A tyrosine at the start of a helix, just ahead of a proline, marks one edge of the site on this target, a response regulator from Bacteroidota (possibly a single domain of it). A neighbouring helix supplies most of the remaining surface, and the binder was a helical minibinder of 91 residues. Every structure and binding outcome here came from computation rather than experiment.

Target: MKPQIIKEFSILLVEDDSVANYLATHKLNHLGIENVSCVENGLDALTYIENNTCPDIIFLDINMPIMDGFEFLAEKEANNMCPDSKVVIVTSSLRPCDREKSNEFTSVVDFLEKPLSYPKIEDILLKISLNRVA

Starting binder: SSAIKEFLKELKEIMDFLEENEDEPDKAMEELEKAVDNLEEKMGPKSKAVKLIVKVFKRGKAELAKDGLSKVEQVRKLLEFMINRAKEELQ

That tyrosine, the target's Y118, met the binder's L64, D67, L69 and K77. The neighbouring target helix presented V19, Y22, L23, H26, K27 and H30 to the binder's helices 3 and 4, with the target's D17 in the loop before it. All substitutions were made in the binder.

The first design combined K55Q and G60T in helix 3, where K55 had rested on the target's V19 and G60 had only grazed L23. It was predicted to bind far worse than the start. The model could not place it reliably, so any harm from the lost charge could not be separated from crowding by threonine.

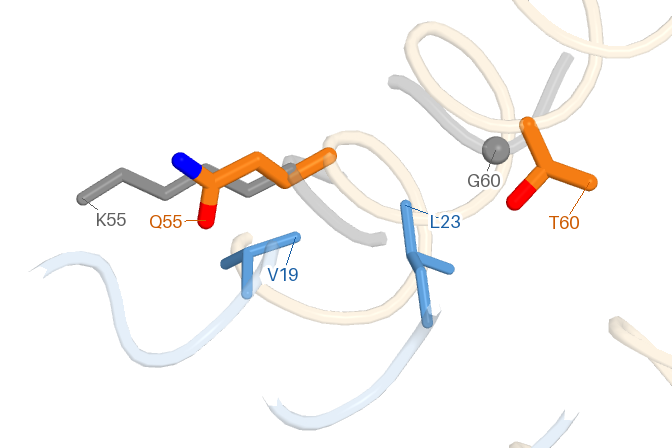
K55Q and G60T near the target's V19 and L23, with old side chains in gray, new ones in orange and target residues in blue. Here and below, any dashes link polar atoms that lie close in one sampled model; some don't hold up in repeat predictions, and the text doesn't count them.

R59I, also in helix 3, replaced an arginine that formed a salt bridge with the target's D17 and lay against V19. The result was a predicted loss. Isoleucine kept V19 and reached L23, but this nonpolar contact apparently did not repay the missing charge pair.

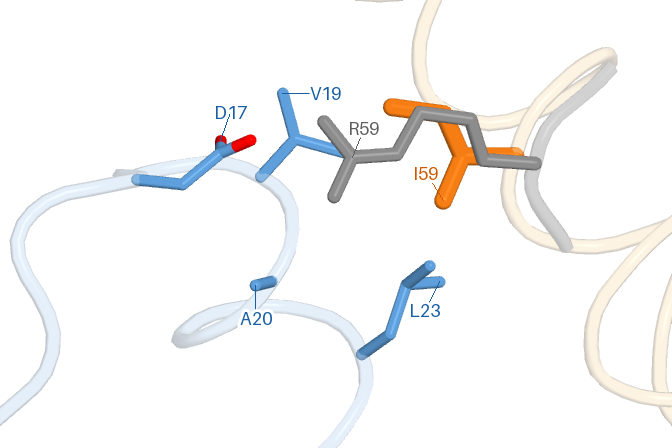
R59I beside the target's D17, V19, A20 and L23.

K55G removed a side chain lying on the target's V19, while E80Q, in helix 4, altered a glutamate hydrogen-bonded to the target's H30. Together they scored far below the start. G55 hardly reached V19, and Q80 touched H30 without the hydrogen bond. Either loss may have mattered, as may glycine's tendency to loosen a helix.

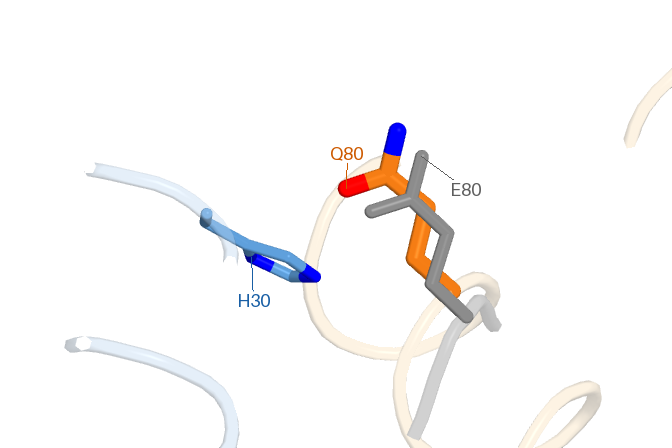
E80Q next to the target's H30.

Next came V56R and E80N. V56, in helix 3, had sat against the target's Y22, and E80 had bonded to H30. This design was far less likely to bind, by the model, and had no dependable docking position. Arginine may have been ill suited to a small nonpolar spot, though the asparagine could also have been responsible.

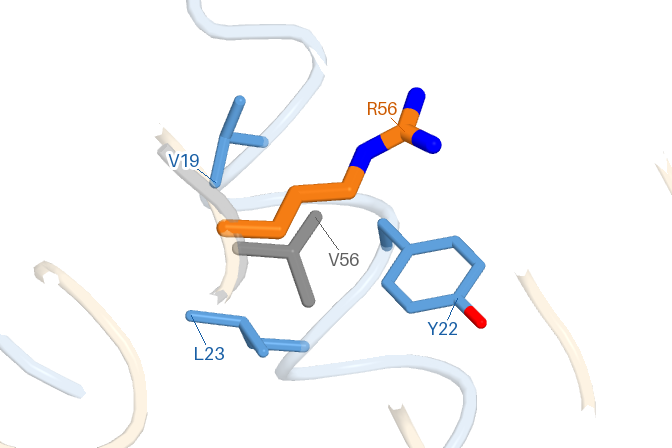
V56R laid onto the earlier design's pose, with the target's V19, Y22 and L23.

V56L changed the same neighbour of Y22. It came with D67E, in the loop between helices 3 and 4, where D67 had paired with the target's K27, touched S117, Y118 and P119, and hydrogen-bonded to the Y118 backbone. The predicted loss was large. Both substitutions preserved the original chemistry, and without a trustworthy complex the contacts offered no explanation.

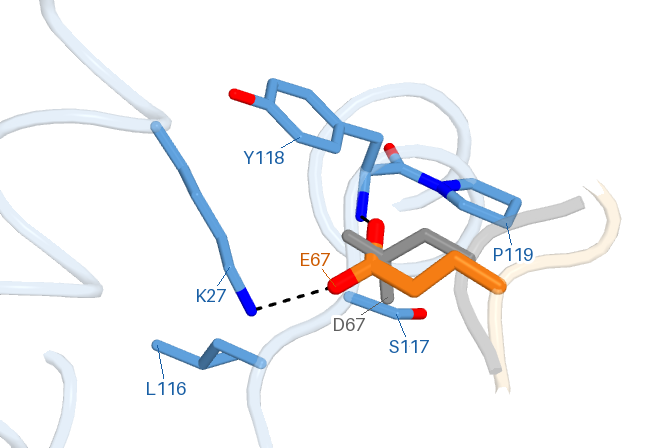
D67E among the target's K27, L116, S117, Y118 and P119.

R59L and E80P replaced the binder's partners for the target's D17 and H30. The pair was predicted to be strongly deleterious, and the binder's placement became uncertain. Leucine cannot form a salt bridge and proline tends to break helices, so both were plausible causes.

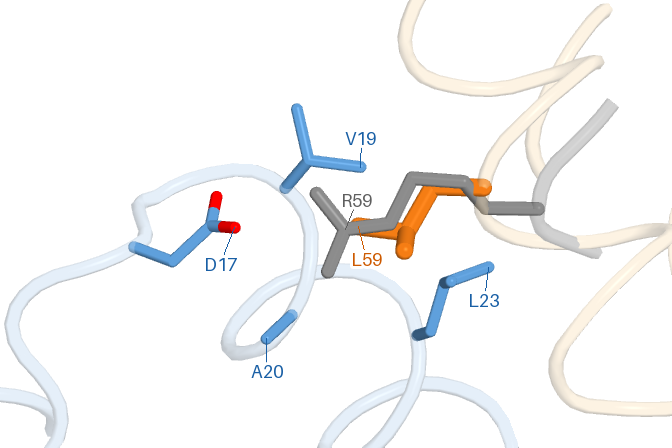
R59L near the target's D17, V19, A20 and L23.

D67W exchanged the loop aspartate, which linked the target's K27 and Y118, for a large aromatic residue. It scored far below the start. No convincing complex emerged, probably because tryptophan brought bulk to this polar pocket and no charge to answer the lysine.

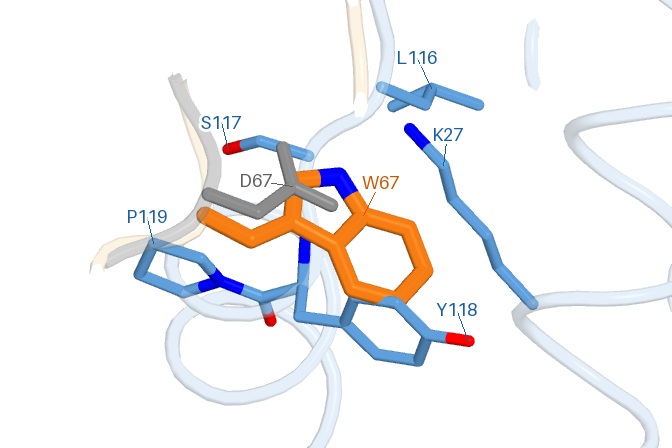
D67W overlaid on the earlier design's pose, with the target's K27 and L116 through P119.

Another design joined V56F, at the contact with the target's Y22, to E80R, at the hydrogen bond to H30. It was predicted to bind much worse. The model settled on no clear arrangement, leaving both the ring's size and the charge reversal as possible reasons.

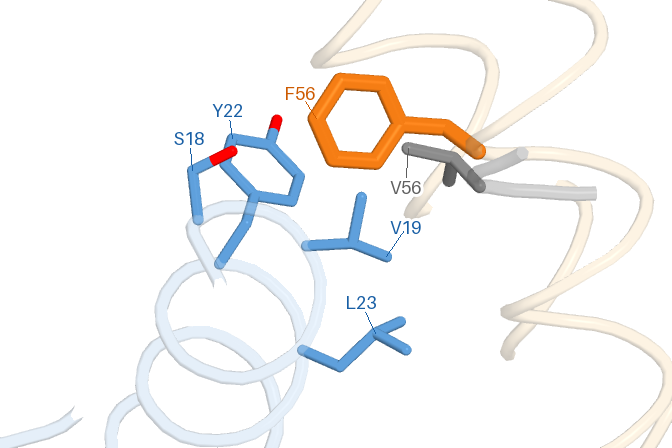
V56F beside the target's S18, V19, Y22 and L23.

D67Q put a neutral amide in place of the aspartate that engaged K27 and the Y118 backbone. By the model, binding became far less likely, with no reliable pose. Glutamine can still accept hydrogen bonds, so together with the tryptophan result this suggested that the negative charge mattered.

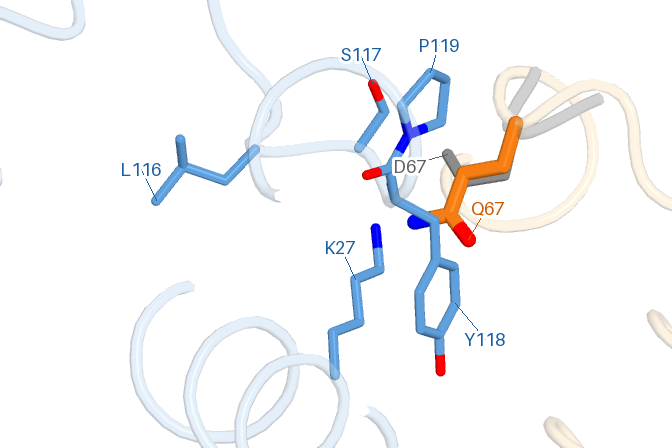
D67Q superimposed on the earlier design's pose, with the target's K27 and L116 through P119.

E63I and R85L introduced hydrophobic residues in helices 3 and 4. E63 had formed another salt bridge with the target's K27 and touched P115, while R85 had hydrogen-bonded to Y22 through its own backbone. A large predicted loss followed, and the docking was unresolved. Losing the salt bridge was a plausible cause, since leucine could in principle keep a backbone bond, but neither substitution was tested alone.

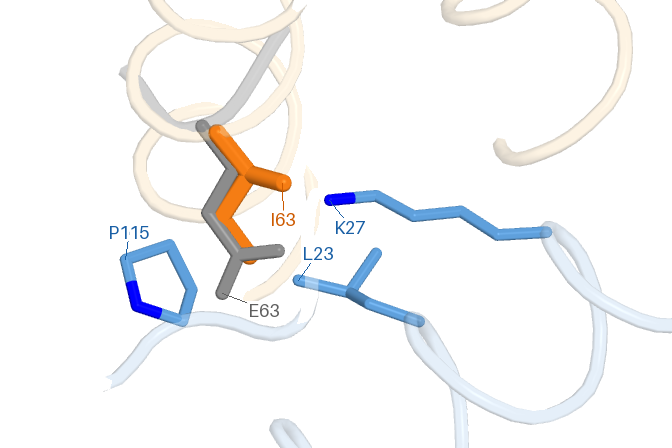
E63I laid onto the earlier design's pose, near the target's L23, K27 and P115.

L64K and K77T altered residues around the target's Y118: L64 touched it from helix 3, and K77 touched both it and H30 from helix 4. The design scored far below the start and could not be positioned with confidence. Adding a charge on one side and shortening the other may have spoiled the ring's nonpolar surroundings.

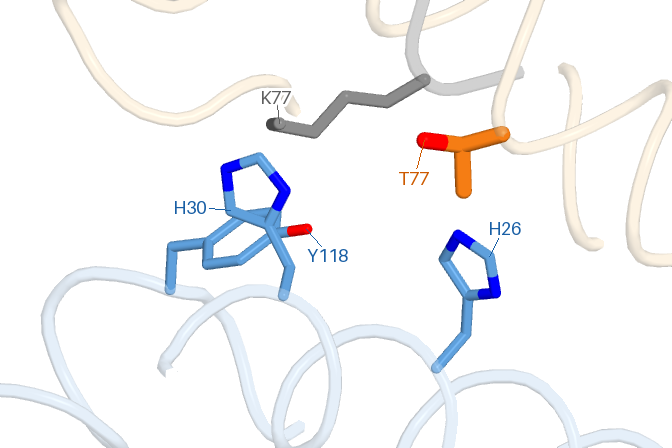
K77T with the target's H26, H30 and Y118.

L52F enlarged a helix 3 residue that had only brushed the target's V19. It was predicted to bind far better and became the best design so far. Phenylalanine lay against S18, V19 and Y22, so its broad ring probably covered surface that leucine had left unused.

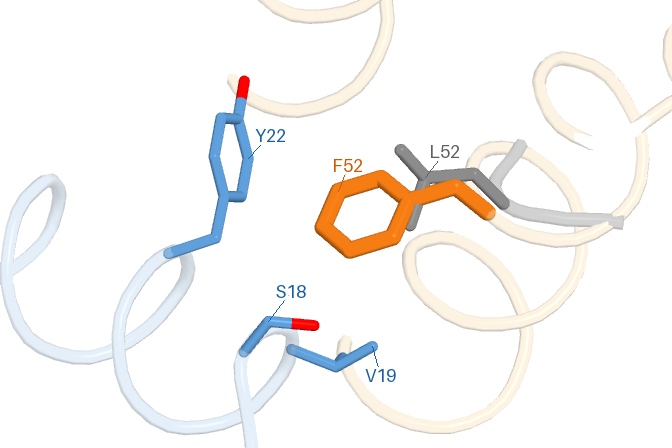
L52F beside the target's S18, V19 and Y22.

With F52 in place, D67E lengthened the acid facing the target's K27 and Y118, and E80D shortened the one bonded to H30. The pair gave a further predicted gain, and both were carried forward. E67 kept the salt bridge, the backbone hydrogen bond and the S117 contact, though it no longer leaned on Y118 and P119. D80 still bonded to H30. These contacts did not explain the gain, and neither substitution could be credited alone. D67E had earlier been part of a large predicted loss, so that result may have reflected V56L or the absence of F52.

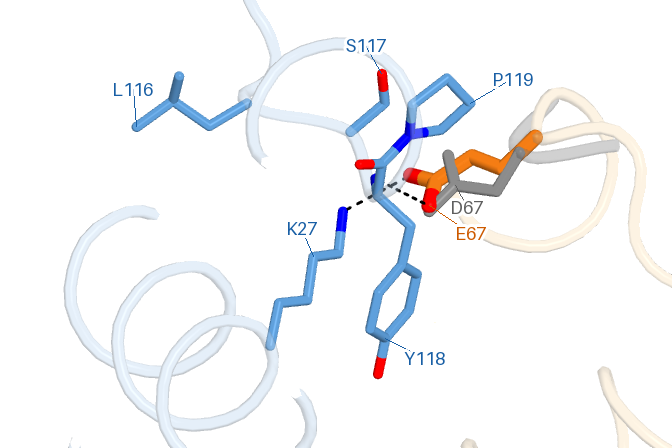
D67E with the target's K27, L116, S117, Y118 and P119.

F52T swapped the ring covering the target's S18, V19 and Y22 for a small polar side chain. It scored far below the best design so far. Threonine made no lasting contact, and elsewhere the binder's F81 picked up K27 while K77 lost H30. As with leucine, the likely shortcoming was too little reach across this patch.

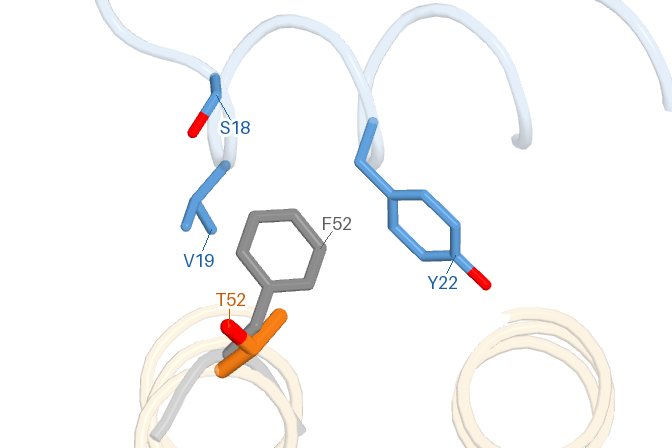
F52T near the target's S18, V19 and Y22.

V56I added a methylene group to the valine against the target's Y22. It was predicted to be neutral and was not kept. Isoleucine held the same contact, probably because it shares valine's branching near the backbone.

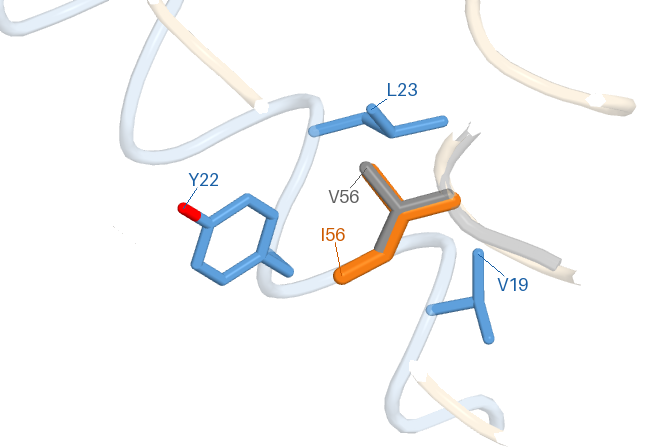
V56I with the target's V19, Y22 and L23.

K55R, at the contact with the target's V19, was paired with F81M in helix 4. F81 had rested on L23, H26 and H30, with its backbone bonded to Y22. The design was predicted to bind worse than the best design so far. R55 kept V19 and added a salt bridge to D17, and D80 gained a hydrogen bond to H26. M81 kept its other contacts but traded H30 for K27, and K77 also lost H30. Poorer coverage of that histidine may have outweighed the new bonds, though the substitutions were not separated.

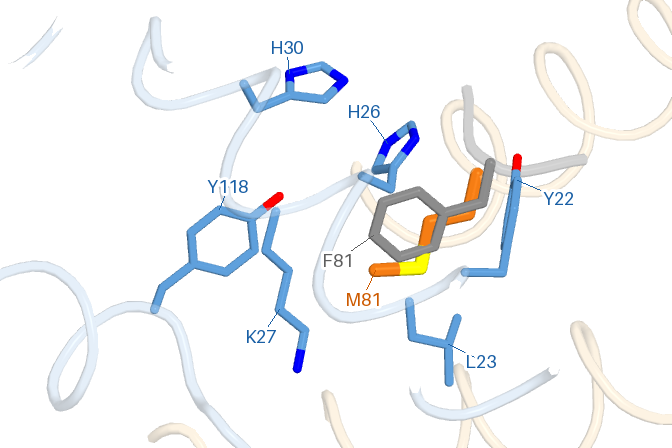
F81M among the target's Y22, L23, H26, K27, H30 and Y118.

The best design overall carried L52F, D67E and E80D. It was predicted to bind far better than the start, with a confidently modelled interface.

Final binder: SSAIKEFLKELKEIMDFLEENEDEPDKAMEELEKAVDNLEEKMGPKSKAVKFIVKVFKRGKAELAKEGLSKVEQVRKLLDFMINRAKEELQ

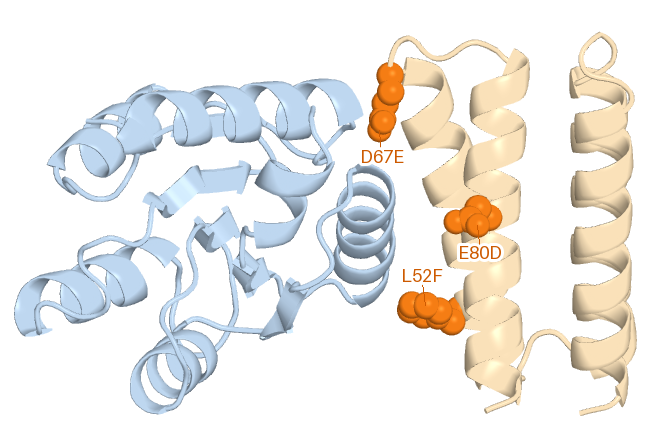
The final complex, with the target in pale blue, the binder in pale orange and the side chains that differ from the start as orange spheres.

For this target, the predictions most clearly favor a large aromatic residue at binder position 52, covering the target's S18, V19 and Y22. They also favor arginine at 59 opposite D17, an acid at 67 between K27 and the Y118 backbone, and valine or isoleucine at 56 against Y22. Evidence from paired substitutions, which is less certain, supports keeping the binder's K55 on V19, E63 by K27, L64 and K77 around Y118, an acid at 80 for H30, and F81 across L23, H26 and H30. The changes to avoid are shrinking position 52, neutralizing the salt bridges and, more tentatively, putting bulky residues at 56 or helix breakers in the contacting helices.